# Point mutations in a minibinder against an AMP-binding enzyme C-terminal domain-containing protein

The target was an AMP-binding enzyme C-terminal domain-containing protein from leotiomyceta.

Target sequence (possibly a single domain): MAIRFVDDSLQEVAPGTPGEICVSCPTIMMGYKDNEKATQESFLEPGWYRTGDIGYLDKNGYLIIVDRIKDVIKYKGFQVSPSELEEIIGRHPHVHDVGVVATWADSEATELPRAFVVADPEVAVSAFPRLADEICKLVADQVAGYKRLRGGVRFVDSLPRNPTGKLLRRQLRDEQERGESAGGQLKGKM

Starting minibinder sequence: QKERRYIFYIKFGKGVVFRLEIIREGGKSFLKLENISKEKASKRQKRLAELILEVFAEIVEKQ

Backbone model:
Amino acid sequence: MAIRFVDDSLQEVAPGTPGEICVSCPTIMMGYKDNEKATQESFLEPGWYRTGDIGYLDKNGYLIIVDRIKDVIKYKGFQVSPSELEEIIGRHPHVHDVGVVATWADSEATELPRAFVVADPEVAVSAFPRLADEICKLVADQVAGYKRLRGGVRFVDSLPRNPTGKLLRRQLRDEQERGESAGGQLKGKM
Amino acid sequence: QKERRYIFYIKFGKGVVFRLEIIREGGKSFLKLENISKEKASKRQKRLAELILEVFAEIVEKQ
Repeated sequence: MAIRFVDDSLQEVAPGTPGEICVSCPTIMMGYKDNEKATQESFLEPGWYRTGDIGYLDKNGYLIIVDRIKDVIKYKGFQVSPSELEEIIGRHPHVHDVGVVATWADSEATELPRAFVVADPEVAVSAFPRLADEICKLVADQVAGYKRLRGGVRFVDSLPRNPTGKLLRRQLRDEQERGESAGGQLKGKM
Repeated sequence: QKERRYIFYIKFGKGVVFRLEIIREGGKSFLKLENISKEKASKRQKRLAELILEVFAEIVEKQ
């Protein structure tokens, strides 16, 4: 077996279930010795390299890359995919754009999933509390309980994206930390 | 000695898509990697696609 998908306990997941992609290839070992420094943390076990990407093989044989491990939200030992939540939330008819990141909850000593949403322009600010409830319910109806938006929904005017449209999650997380401490900068729910 | 052709795909979300092609001929393997999407691949995405191509090439070589 030259490719595996593992959970956060480094155990193989069921077929078709997203997991960290780990690979075994003699070329990887040669490159490691010759050209690039790697740590022991980069390996699942001898000869098995951890790619740091989460993915799965779909029914058509496509390898689908879902998230990077470093972007995964860690809720009480569970891994929560921000991309999974973004896809669900993005289906809501009044959501123009969405980004999901971790927010730290001191009271629970864990990360929580929080959605930053750009509402469609026709949505009045007075409707934001109802829209937030709709978004949370949409997610809760479609995911396992540990994946719920416990960090809530915050409404923003725009999201940080590079020119190709990729969400800049680190920048969004950093802006959250400054806005949350400054109170109201991101116009999120209280 | 017949030419055998293996084609695989890697998709990064709804953006970048790589087509991986392995051509086996006379006991040798020729590897092709192409970004077939309109999105520009990052350096990291390309490195992962190259890694997976090598892994798949080894799998098909053992068959």

All structures were predicted, and every binding outcome was computed from them rather than measured.

Step 1. Glycine 13 to methionine with isoleucine 59 to aspartate: predicted binding improved over the starting design. In a binder loop, Met13 kept glycine's backbone hydrogen bond to target Ile65 and added packing against target Val66, Ser83 and Glu84. Asp59, in the binder helix, rested on target Ala2 as isoleucine had. Elsewhere, binder Lys14 gained a salt bridge to target Glu86 while approaching target Arg169, and binder Glu58 left target Pro26. The new methionine packing was a plausible cause, but neither mutation was tested alone. Both were carried forward in the working design.

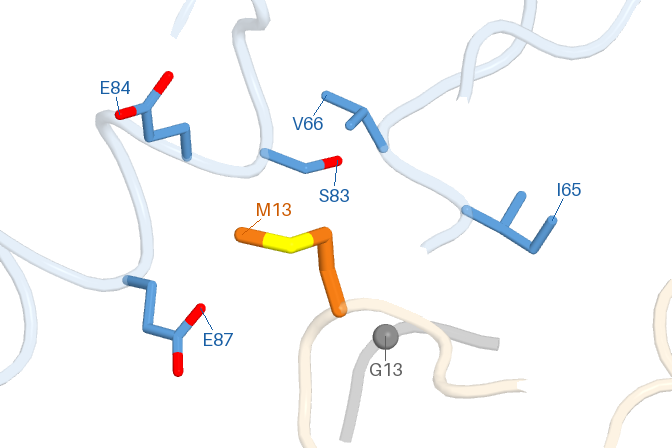
Glycine 13 to methionine, with the old residue in gray, the new one in orange, and target Ile65, Val66, Ser83, Glu84 and Glu87 in blue. Dashes in these pictures mark polar contacts in a single prediction; some don't hold up in repeat predictions, and the text doesn't count them.

Step 2. By the model's reckoning, the arginine 44 to tyrosine variant was a much weaker binder than the working design. From the binder helix, Arg44 had formed a salt bridge with target Asp53 and packed against target Arg68 despite their like charges. Tyr44 packed against and hydrogen-bonded to both residues, while binder Met13 lost touch with target Ser83. Neutral hydrogen bonds apparently could not replace the charge pair, and the mutation was discarded.

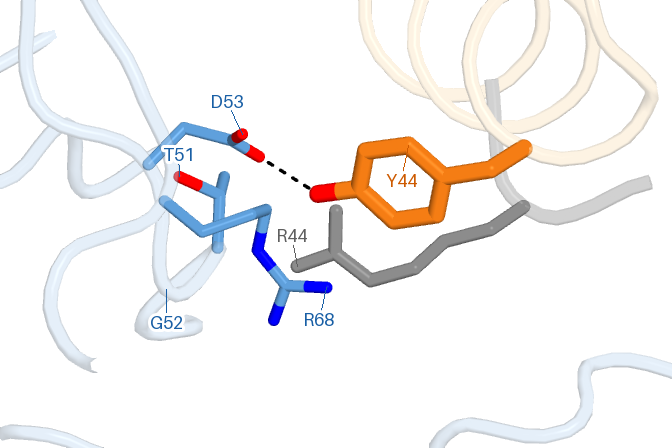
Arginine 44 to tyrosine, with target Thr51, Gly52, Asp53 and Arg68.

Step 3. Arginine 44 to lysine and leucine 51 to isoleucine, modeled together, appeared to impair binding severely. Lys44 kept the positive charge but made no salt bridge to target Asp53, lying instead near the similarly charged target Lys166. Further along the binder helix, Leu51 had packed against target Val23, Ile28 and Tyr49, whereas Ile51, which branches closer to the backbone, only grazed Val23. Either loss could have mattered, and neither mutation was kept.

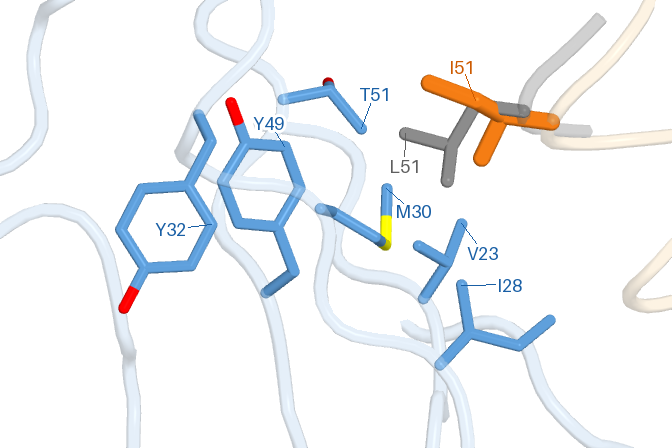
Leucine 51 to isoleucine, with target Val23, Ile28, Met30, Tyr32, Tyr49 and Thr51.

Step 4. Relative to the working design, arginine 44 to asparagine made the predicted interaction weaker. The short, neutral side chain found no stable partner on the target, so the salt bridge to target Asp53 and the packing on target Arg68 disappeared. Binder Met13 also lost target Ser83, and binder Lys14 lost its salt bridge to target Glu86. Arg44 was retained.

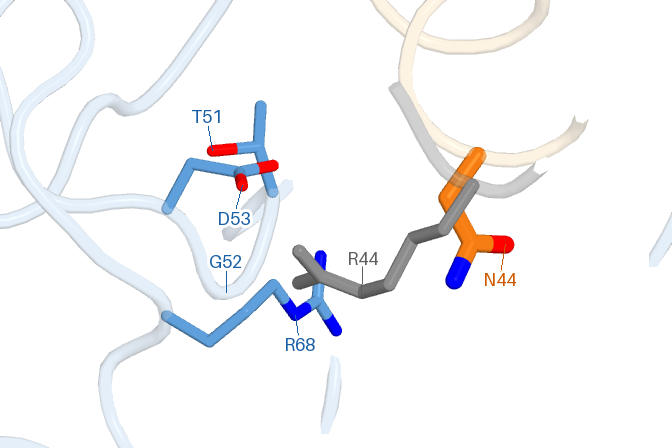
Arginine 44 to asparagine, with target Thr51, Gly52, Asp53 and Arg68.

Step 5. Valine 55 to alanine was expected to come out level with the working design. In the binder helix, Val55 had packed against target Ala2, Val23 and Cys25; the smaller Ala55 touched Ala2 and Ser24. Binder Glu58 regained target Pro26, and binder Asp59 packed on target Met1 and hydrogen-bonded to its backbone. However, binder Met13 lost its backbone bond to target Ile65, and binder Lys14 its salt bridge. These gains and losses may have canceled out, and Val55 stayed.

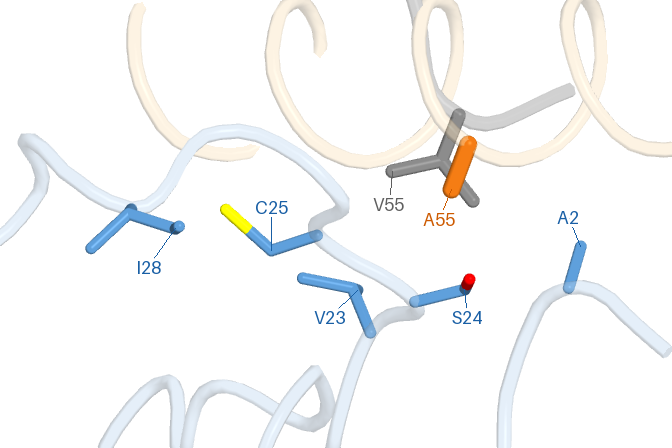
Valine 55 to alanine, with target Ala2, Val23, Ser24, Cys25 and Ile28.

Step 6. Lysine 11 to phenylalanine: predicted binding held steady against the working design. Position 11 lay in the binder strand that paired with a strand of the target. Like lysine, Phe11 packed against target Tyr62 and Ile64 and made backbone hydrogen bonds to target Leu63 and Ile65, although binder Met13 lost its own bond to Ile65. The lysine's charge therefore seemed dispensable, but the ring offered no advantage and was not adopted.

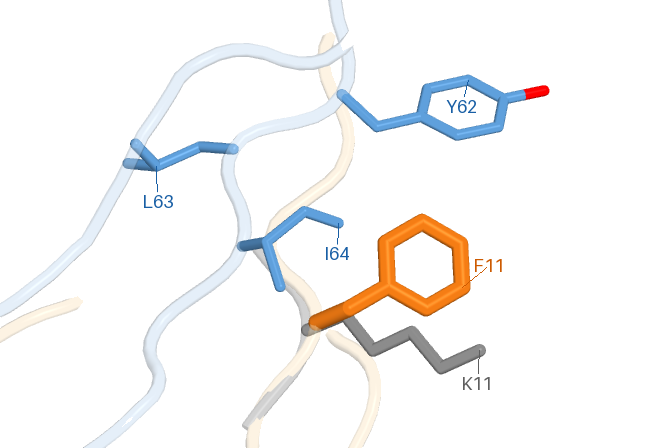
Lysine 11 to phenylalanine, with target Tyr62, Leu63 and Ile64.

Step 7. The variant combining arginine 44 to isoleucine with valine 55 to isoleucine was, by the model's reckoning, a far weaker binder than the working design. It could not be placed reliably on the target, so no new contacts could be read. Isoleucine could not have reproduced the salt bridge to target Asp53, but the effect of extra bulk beside target Ala2, Val23 and Cys25 remained unknown. Both mutations were dropped.

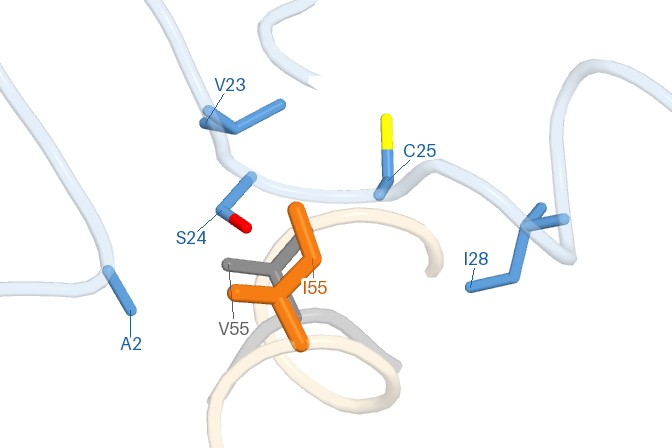
Valine 55 to isoleucine, with target Ala2, Val23, Ser24, Cys25 and Ile28.

Step 8. Isoleucine 10 to methionine appeared, when modeled, to leave binding unaffected. From the binder strand, either side chain packed against target Leu63 and Ile65. This nonpolar patch seemed to accept a branched or a flexible hydrophobic partner about equally well. The working design kept Ile10.

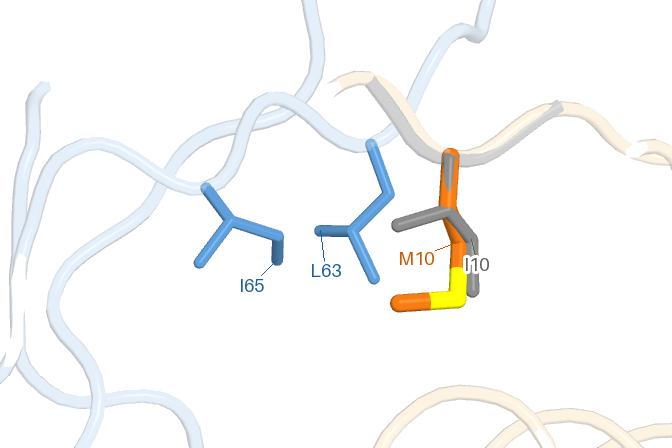
Isoleucine 10 to methionine, with target Leu63 and Ile65.

Step 9. Compared with the working design, lysine 11 to tryptophan weakened the predicted interaction. Trp11 preserved the packing on target Tyr62 and Ile64 and the backbone bonds to target Leu63 and Ile65, so its own contacts did not explain the result. Binder Leu48, however, no longer packed against Ile65. Since phenylalanine had been tolerated, the larger indole ring may have shifted the fit of the binder helix. The mutation was set aside.

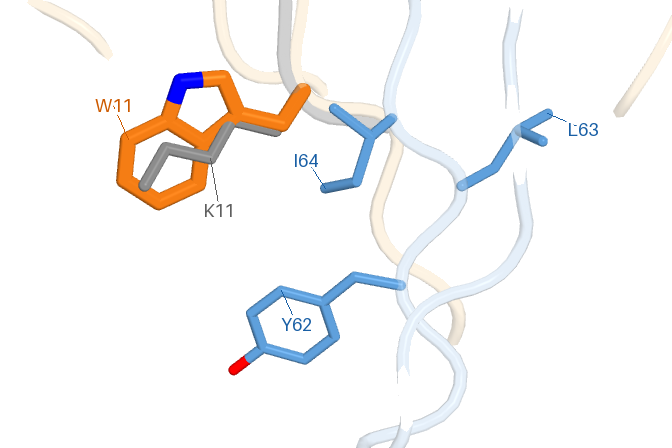
Lysine 11 to tryptophan, with target Tyr62, Leu63 and Ile64.

Step 10. Arginine 44 to glycine was expected to finish behind the working design. Without a side chain, the position made no lasting contact with target Asp53 or Arg68, and binder Met13 lost its backbone bond to target Ile65. Glycine also tends to destabilize helices, although the missing salt bridge, shared with the earlier replacements, was the simpler explanation. Arg44 remained in place.

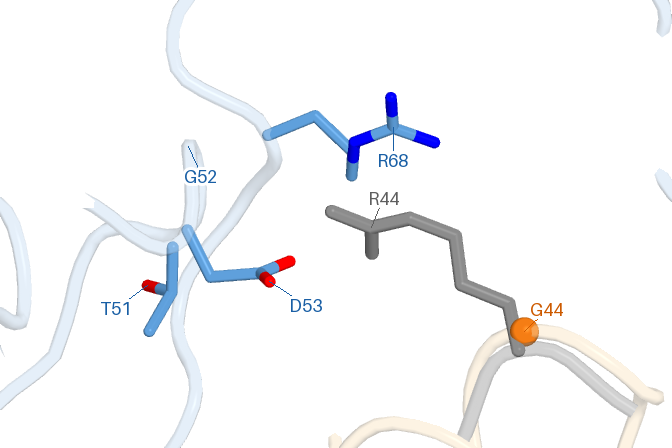
Arginine 44 to glycine, with target Thr51, Gly52, Asp53 and Arg68.

Step 11. Glutamate 54 to valine: computed binding stayed about the same as for the working design. Glu54, in the binder helix, had packed against target Ile28, whereas the shorter Val54 made no consistent contact with the target. That packing probably contributed little, and the mutation was not taken forward.

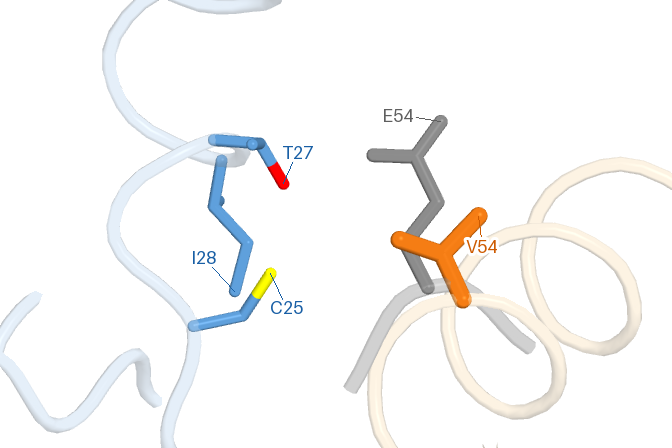
Glutamate 54 to valine, with target Cys25, Thr27 and Ile28.

Step 12. By the model's reckoning, the arginine 44 to lysine variant was a weaker binder than the working design. Lys44 lay near the like charges of target Arg68 and Lys166 without bridging to target Asp53. Positive charge alone thus seemed insufficient; arginine's reach and flat guanidinium group probably suited both pairing with Asp53 and packing on Arg68. The decline was smaller than in step 3, suggesting that leucine 51 to isoleucine had added to the loss there. The lysine was not kept.

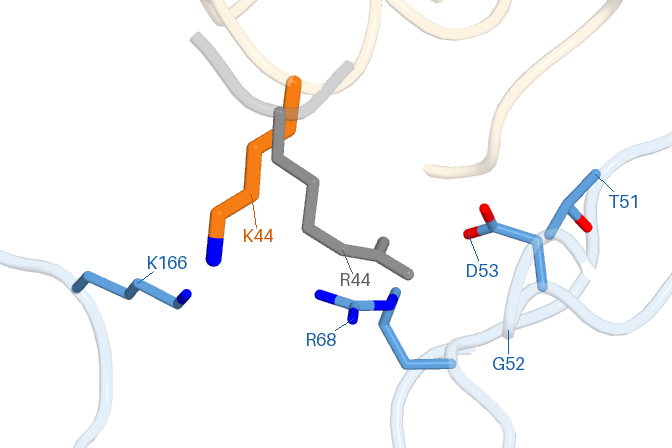
Arginine 44 to lysine, with target Thr51, Gly52, Asp53, Arg68 and Lys166.

Step 13. Modeling lysine 11 to arginine suggested no appreciable effect on binding. Arg11 reproduced the packing on target Tyr62 and Ile64 and the backbone bonds to target Leu63 and Ile65. This fitted a position that worked largely through its backbone and accepted varied side chains smaller than tryptophan. Lys11 was retained.

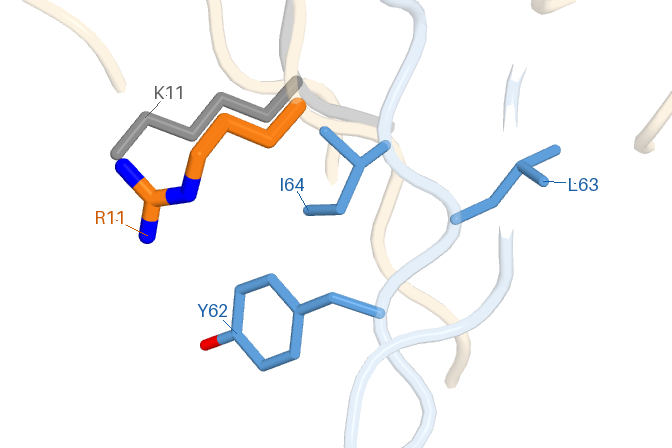
Lysine 11 to arginine, with target Tyr62, Leu63 and Ile64.

Step 14. Relative to the working design, tyrosine 9 to glutamate with isoleucine 52 to alanine made the predicted interaction much weaker. In the binder strand, Tyr9 had packed on target Tyr62 and formed a backbone bond with target Leu63, against which Ile52 had packed from the binder helix. The variant yielded no trustworthy bound arrangement. Stripping nonpolar surface from around these target residues was a likely cause, but the two effects could not be separated. Both mutations were discarded.

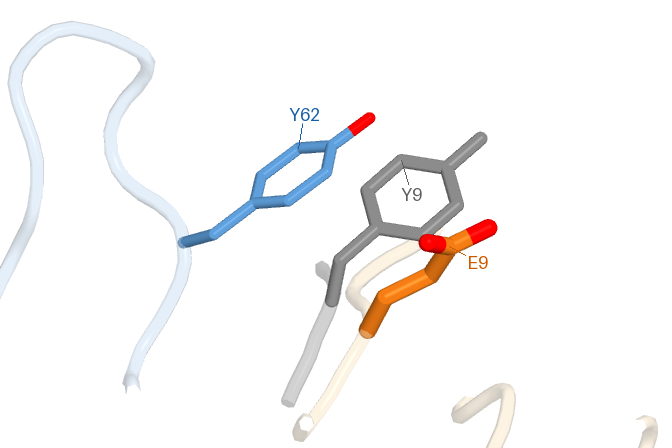
Tyrosine 9 to glutamate, with target Tyr62.

Step 15. Lysine 14 to glycine was expected to come out ahead of the working design. In the binder loop, Lys14 had formed a salt bridge with target Glu86 but had also sat near the positively charged target Arg169. Gly14 only brushed target Ser83 and Glu87, while neighboring binder Met13 gained packing on target Ile64 and gave up Ser83. Relief of charge repulsion, or a more flexible loop that let the methionine settle, may have outweighed the lost salt bridge. Gly14 joined the working design.

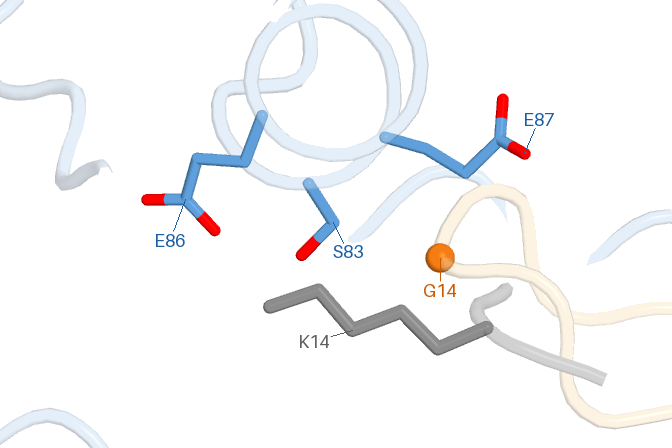
Lysine 14 to glycine, with target Ser83, Glu86 and Glu87.

Step 16. Glutamate 39 to lysine: predicted binding improved over the working design. Glu39, in another binder loop, had made no persistent contact with the target. Lys39 packed against Glu87 on a target helix and formed a salt bridge with it. Reversing the charge probably gave this acidic surface a complementary partner, and the mutation was carried forward.

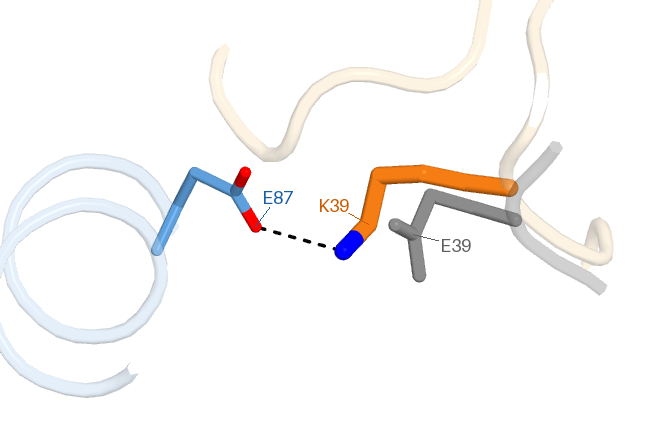
Glutamate 39 to lysine, with target Glu87.

Step 17. By the model's reckoning, the phenylalanine 12 to proline variant was a far weaker binder than the working design. Phe12, in the binder strand, had packed against target Ile65, which Pro12 scarcely reached. Binder Met13 also lost target Ile64 and Ser81, and binder Lys39 lost its salt bridge to target Glu87. Proline lacks an amide hydrogen and restricts the backbone, so it may have distorted the strand as well as removing the aromatic packing. Phe12 was retained.

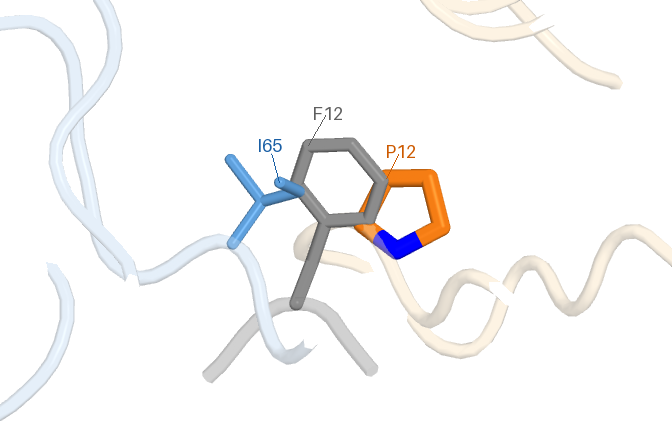
Phenylalanine 12 to proline, with target Ile65.

The best design overall was that of step 16, which carried glycine 13 to methionine, lysine 14 to glycine, glutamate 39 to lysine and isoleucine 59 to aspartate. It was predicted to bind far better than the starting design, and its interface was modeled with confidence.

Final minibinder sequence: QKERRYIFYIKFMGGVVFRLEIIREGGKSFLKLENISKKKASKRQKRLAELILEVFAEDVEKQ

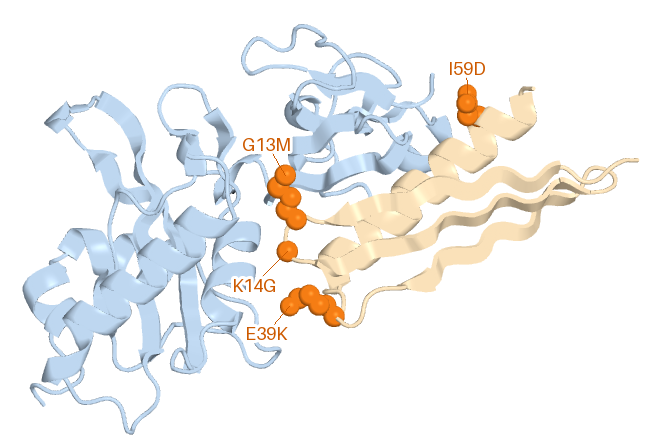
The whole final complex, with the target in pale blue, the binder in pale orange, and side chains that differ from the start as orange spheres.

For this target, the predictions favored a binder whose residues 9 to 13 ran along the target strand from Tyr62 to Val66, with backbone hydrogen bonds to Leu63 and Ile65. Nonpolar or aromatic side chains covered this strand: binder Tyr9, isoleucine or methionine at 10, Phe12 and Met13, joined by Leu48 and Ile52 from the helix. Binder Leu51 appeared to suit the patch around target Val23, Ile28 and Tyr49. Binder position 11 accepted lysine, arginine or phenylalanine, 54 accepted glutamate or valine, and 55 accepted valine or alanine.

Among charged contacts, the predictions favored arginine at binder position 44 opposite target Asp53, where every replacement fared worse, and lysine at 39 opposite target Glu87. Glycine was preferred to lysine at binder position 14. The predictions argued against proline at binder position 12 and tryptophan at 11 and, less directly, against isoleucine at 51 or removing the nonpolar side chains at 9 and 52 together.